An aspartate lies on a helix of a DUF1465 family protein from Polymorphobacter, one turn from an arginine, so any binder approaching this spot meets opposite charges side by side. That protein is our target, and the binder is a nanobody. All structures here are computed, and each change in binding reflects how a prediction model rates the interface, with nothing measured.

Target sequence: MLKNMEPAETLYAEAMTLAAAARAYFDPGGDGDAARARLRPASRLAVATESLRVTSRLLEIVSALIVRKAGGTPPERPRDFAPVPERMGGPGRVIVAAVRDLYMRTFAE

Starting nanobody: QVQLVESGGALVQPGGSLRLSCAASGFTSPIFSVRWYRQAPGKEREWVAGMLVLTGTKSYEDSVKGRFTISRDDARNTVYLQMNSLKPEDTAVYYCNVRSEENYWGQGTQVTVSS

In silico complex, binder last:
Amino acid sequence: MLKNMEPAETLYAEAMTLAAAARAYFDPGGDGDAARARLRPASRLAVATESLRVTSRLLEIVSALIVRKAGGTPPERPRDFAPVPERMGGPGRVIVAAVRDLYMRTFAE
Amino acid sequence: QVQLVESGGALVQPGGSLRLSCAASGFTSPIFSVRWYRQAPGKEREWVAGMLVLTGTKSYEDSVKGRFTISRDDARNTVYLQMNSLKPEDTAVYYCNVRSEENYWGQGTQVTVSS
């Protein structure tokens, strides 16, 4: 029974929307500044680290979708999610979770 | 607390139309996307349509393009799937999915297209 997956162009549009949302929230001067400013340094570092992972995962997603669109087979499916930082603000948590969900849907068998 | 309730499923003849509704309540985090899936007997659940809330971008599975339209009423916090020119192969249980911090699923509404 063949898996019925979203088309690559649909996943790509979602990736681009998430990239824009992540920049708007996590970049300096972005919507996440107030939430980040209330954090202790250790928590602030954890949030920054996770925001960099969001960028990395979106790049992996886009790379895999480009390969699929060209008729190729994407590289191996990496799976390695740490817990979402507990003190990350609500909108940031949604962005992280949505990127992880897109990652899983992109690399699903 | 969070609830998604689908409605609008019915028995219709080929060529008919239906509008499915998915009423969302109890969300405390932003909603990123809404999607419709369907599952026919003996088959895996398949994606049908989606909408990214932030941009309003809509997308559709090839077999439903031009026949189905996803939409959202922010005031009522309800997602719709307008289904026109229905075919027997559209027969399935239709599920609403909402992506926020988690993926939330409704219990489904049955659509049957038969003469």

Numbering is sequential along each chain, with no antibody scheme. The aspartate is target D101, which at the start forms salt bridges with binder R35 and R99 and a hydrogen bond with binder N103. Nearby, binder F32 rests against target E14, T17, L18 and A98. Every edit is made to the binder, on the best design so far, called the template.

## Design 1: F32L and L54R

F32L with L54R ranks far worse than the start, and no reliable pose emerges. Leucine shrinks the CDR1 ring that spanned target E14, T17, L18 and A98, while arginine adds charge where CDR2 leaned on target T17. Either could be responsible.

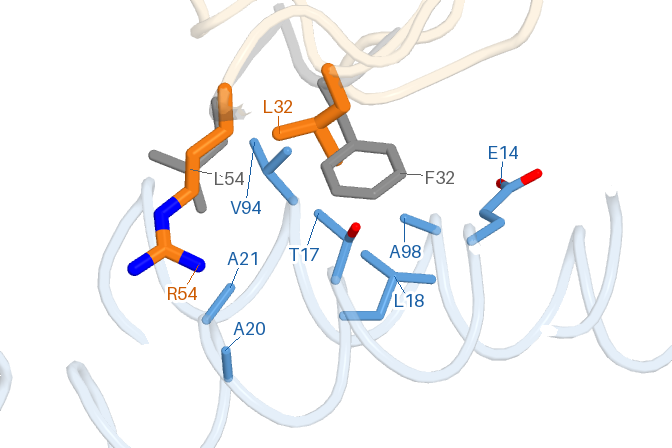
F32L and L54R near target E14, T17, L18 and A98, with old side chains gray, new ones orange and target residues blue. Each close-up shows one of several predicted models, with close polar atoms joined by dashes; the description keeps to bonds found in a majority of the models.

## Design 2: R35N and S100T

Predicted binding is greatly reduced by R35N and S100T, and the model cannot place the binder with confidence. Neutral asparagine cannot replace the salt bridge to target D101. That seems the likelier cause, since binder S100 only grazed target V94 and A97.

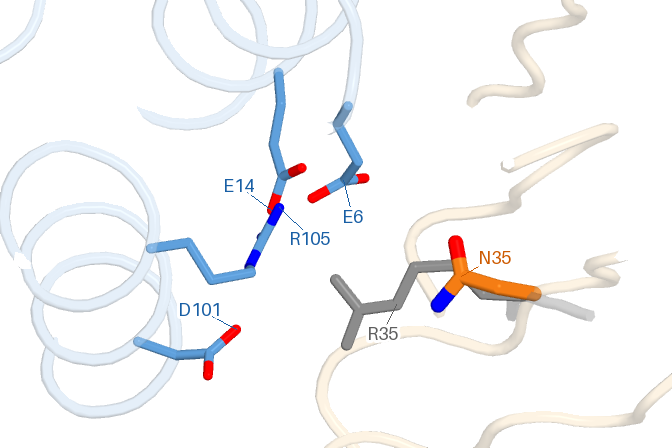
R35N beside target E6, E14, D101 and R105.

## Design 3: F32I, L54Y and E101I

Together, F32I, L54Y and E101I rank far worse, again without a dependable pose. The ring at 32 goes, a bulkier side chain replaces the leucine on target T17, and CDR3 gives up the charge that paired with target R93. Their effects cannot be separated.

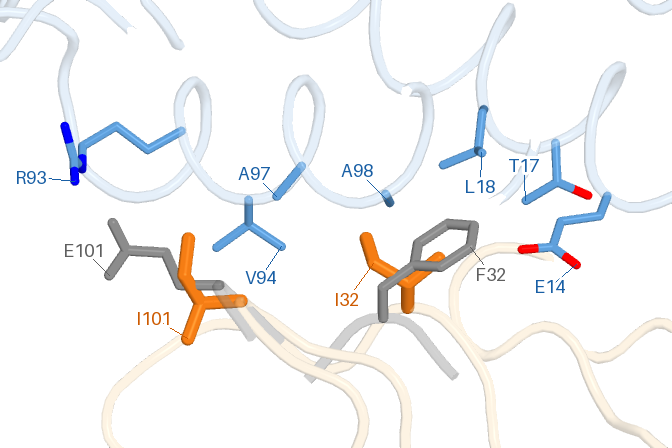
F32I and E101I with target E14, T17, L18, R93 and A98.

## Design 4: P30L, R99E and S100N

With P30L, R99E and S100N, the nanobody is predicted to bind far more weakly, and its placement is uncertain. Binder P30 had rested on target P91. R99E turns a partner of target D101 into a like charge, so repulsion is a plausible contributor.

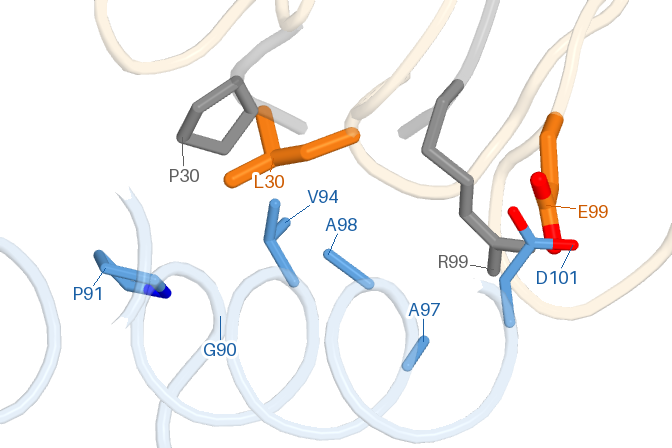
R99E and P30L near target P91, A97, A98 and D101.

## Design 5: R35Q and R99S

The pair R35Q and R99S ranks worse. Both arginines that paired with target D101 are gone, and the binder adopts another pose, with Q35 hydrogen bonding to the backbone of target G90 and S99 against target P91. A positive charge facing D101 may help fix the original orientation.

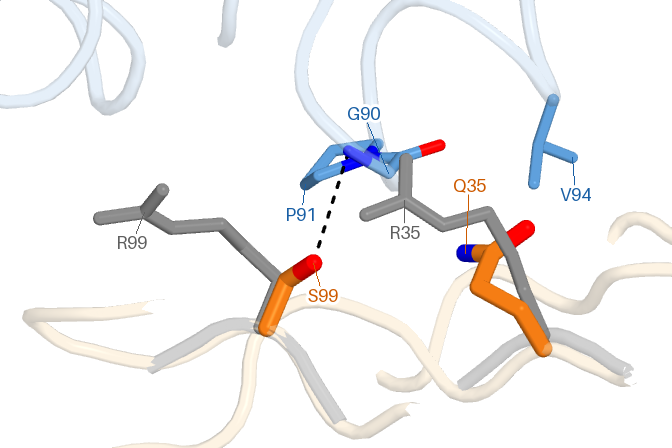
R35Q and R99S with target G90, P91 and V94, the old binder laid onto the new pose.

## Design 6: R35K and R99V

Predicted binding is improved by R35K and R99V, which become part of the template. Lysine stays positive but pairs with target E14 instead of D101. Valine gives up its predecessor's salt bridge and sits on target A98, whose methyl group plausibly suits a compact nonpolar neighbor. The gain comes even though binder P30 and E101 lose their contacts with target P91 and R93.

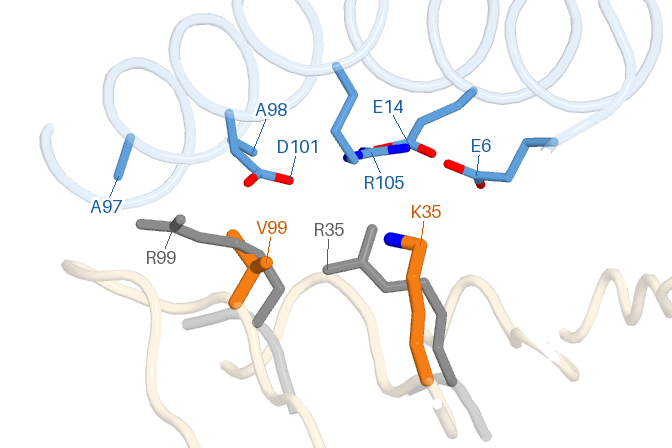
R35K and R99V among target E14, A98, D101 and R105.

## Design 7: K35R and T55N

K35R and T55N rank better still, and both are carried forward. The restored arginine bridges to target D101 and lies against target R105 despite their like charges. In CDR2, asparagine makes a hydrogen bond to target T17, which threonine only brushed. Binder E101 also regains its salt bridge with target R93.

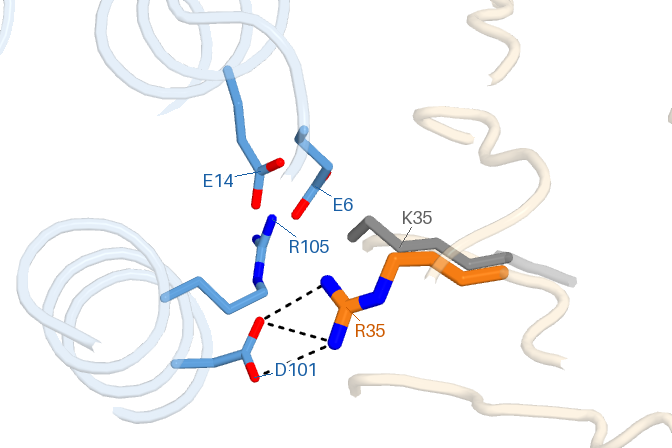
K35R with target E6, E14, D101 and R105.

## Design 8: V34L, L52N and E101D

This design, with V34L, L52N and E101D, is predicted to bind much more weakly. Polar asparagine loses the leucine's packing on target E14 and T17, and the shorter acid no longer pairs with target R93. Binder N55 and S59 lose their contacts too, suggesting a loosened CDR2. Position 34 makes no lasting contact with either side chain.

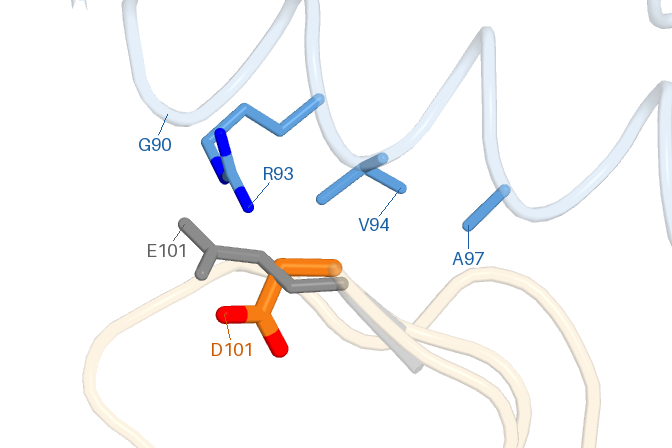
Binder edit E101D near target R93, V94 and A97.

## Design 9: N55T and V99L

N55T and V99L leave predicted binding essentially unchanged, so the template stays. The hydrogen bond to target T17 disappears, while leucine reaches target D101 as well as A98. The effects may cancel, or both may be small.

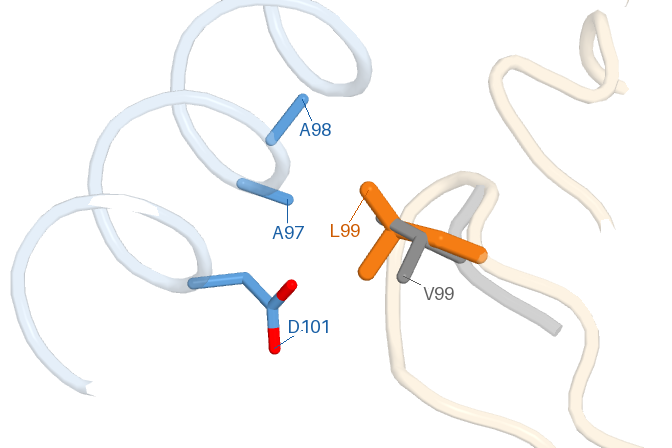
V99L beside target A97, A98 and D101.

## Design 10: F32G and E101Y

Combining F32G with E101Y ranks far worse and yields no trustworthy pose. Glycine strips away the side chain that lay across both target helices, and tyrosine cannot form the salt bridge to target R93. Losing so much packing is a plausible cause, though it is not tested alone.

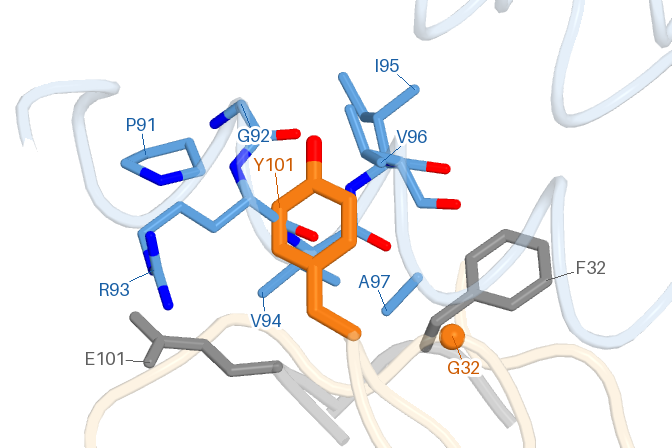
E101Y and F32G with target R93, V94 and A97, the variant laid onto the earlier design's pose.

## Design 11: S29T, S59N and S100Y

Predicted binding is sharply reduced with S29T, S59N and S100Y. Yet T29 settles against target P91 and V94, Y100 also meets V94, and N59 stays on target T10. Binder R45 even adds a backbone hydrogen bond to target K3. These contacts do not explain the drop.

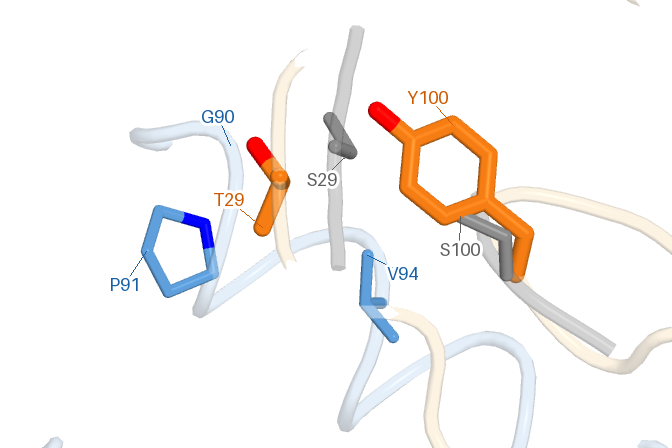
S29T and S100Y near target G90, P91 and V94.

## Design 12: P30E, L54D and N55T

P30E, L54D and N55T rank about level with the template, which is kept. Positions 30 and 54 were hardly touching the target, which may be why they accept acids. The hydrogen bond to target T17 and the salt bridge to target R93 both vanish without an evident net cost.

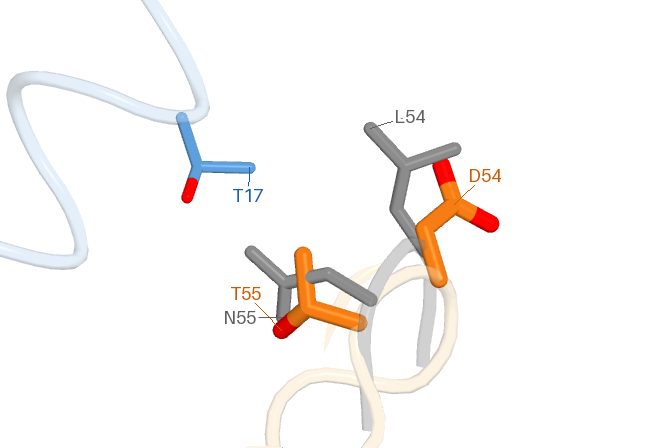
N55T and L54D beside target T17.

## Design 13: S100G and N103F

The nanobody carrying S100G and N103F is predicted to bind far more weakly. Phenylalanine spreads over target A97, R100, D101 and M104, but sacrifices the hydrogen bond to D101. That carboxylate may need a polar partner here, or glycine may make CDR3 too flexible.

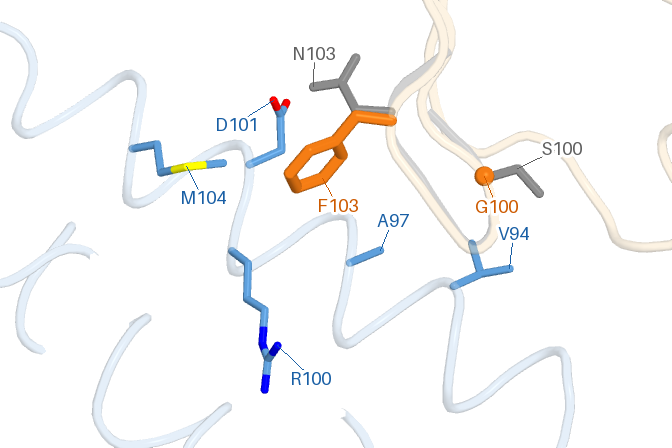
N103F and S100G with target A97, R100, D101 and M104.

## Design 14: L52I and N55T

L52I and N55T make little difference to predicted binding, and neither is kept. Isoleucine covers target E14 and T17 as leucine did. Losing the hydrogen bond from position 55 is again tolerated, hinting that design 7 owed more to its arginine.

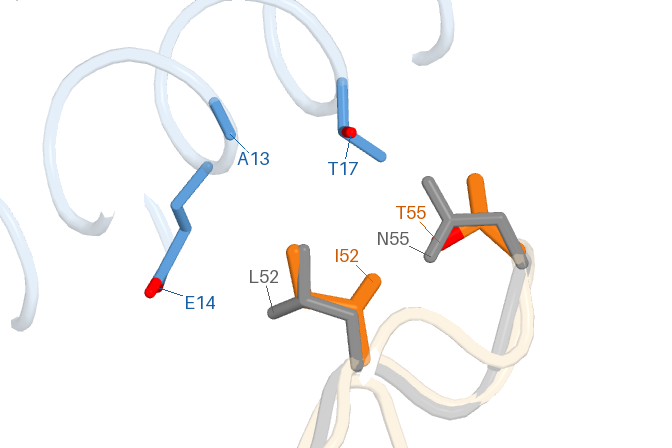
L52I and N55T next to target A13, E14 and T17.

## Design 15: L52G, L54R and S100D

L52G, L54R and S100D rank far worse. The pose shifts: G52 only skims target E14, R54 lands on target V94, and D100 has no stable contact. As in design 8, removing the nonpolar side chain at 52 may undermine CDR2, though the new charges could also matter.

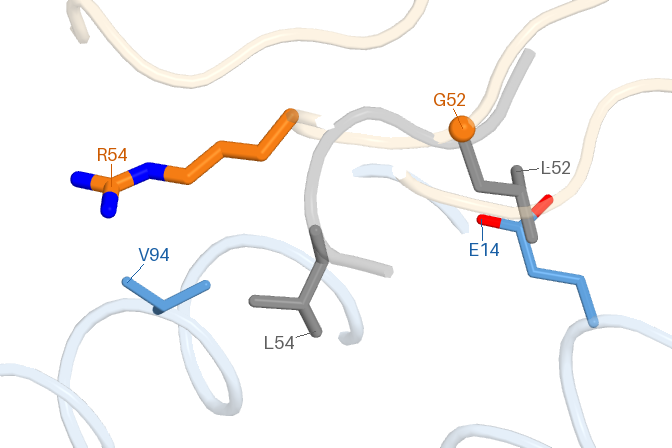
L52G and L54R with target E14 and V94, the old binder laid onto the new pose.

## Design 16: S29F, L54S and N103S

With S29F, L54S and N103S, the binder is predicted to bind more tightly, and all three are kept. Phenylalanine lies against target G90 and R93, a patch serine scarcely reached. S103 preserves the hydrogen bond to target D101, and S54 remains peripheral. Binder R35 now also pairs with target E6 and E14, while binder E101 lets go of R93. No single edit can claim the gain.

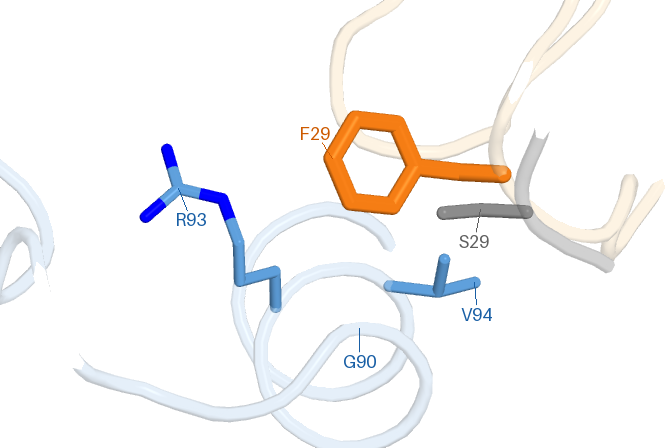
S29F near target G90, R93 and V94.

## What this target wants

Design 16 is the best overall, ranking far better than the start with a confidently predicted interface. It carries S29F, L54S, T55N, R99V and N103S.

Final nanobody: QVQLVESGGALVQPGGSLRLSCAASGFTFPIFSVRWYRQAPGKEREWVAGMLVSNGTKSYEDSVKGRFTISRDDARNTVYLQMNSLKPEDTAVYYCNVVSEESYWGQGTQVTVSS

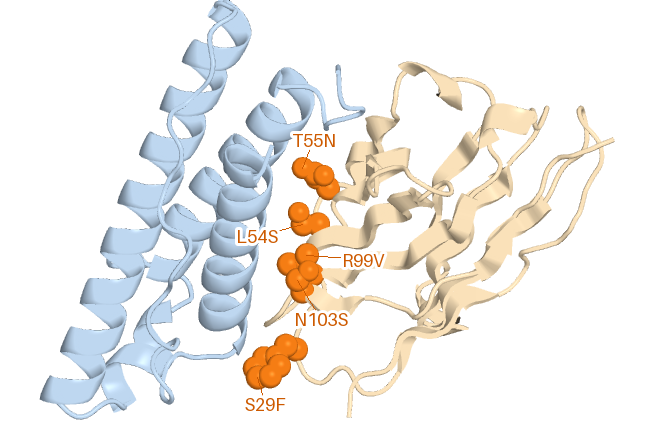
The final complex, with the target pale blue, the binder pale orange and side chains that differ from the start as orange spheres.

The predictions favor a positive side chain at binder 35, probably arginine, within reach of target E6, E14 and D101. Around it they favor nonpolar packing: phenylalanine at 32 across the helices, leucine or isoleucine at 52 on target E14 and T17, and valine or leucine at 99 on target A98. A small hydrogen bond donor at 103 suits target D101, and an aromatic ring at 29 fits against target G90 and R93. Framework residues E44, E46 and W47 hold the target's N-terminal loop, though no edit tests them.

The hydrogen bond from 55 and the salt bridge to target R93 appear dispensable. Avoid a neutral residue at 35, a smaller one at 32, a polar one or glycine at 52, an acid at 99 and a bulky ring at 103. Each comes with weaker predicted binding, though always alongside other edits.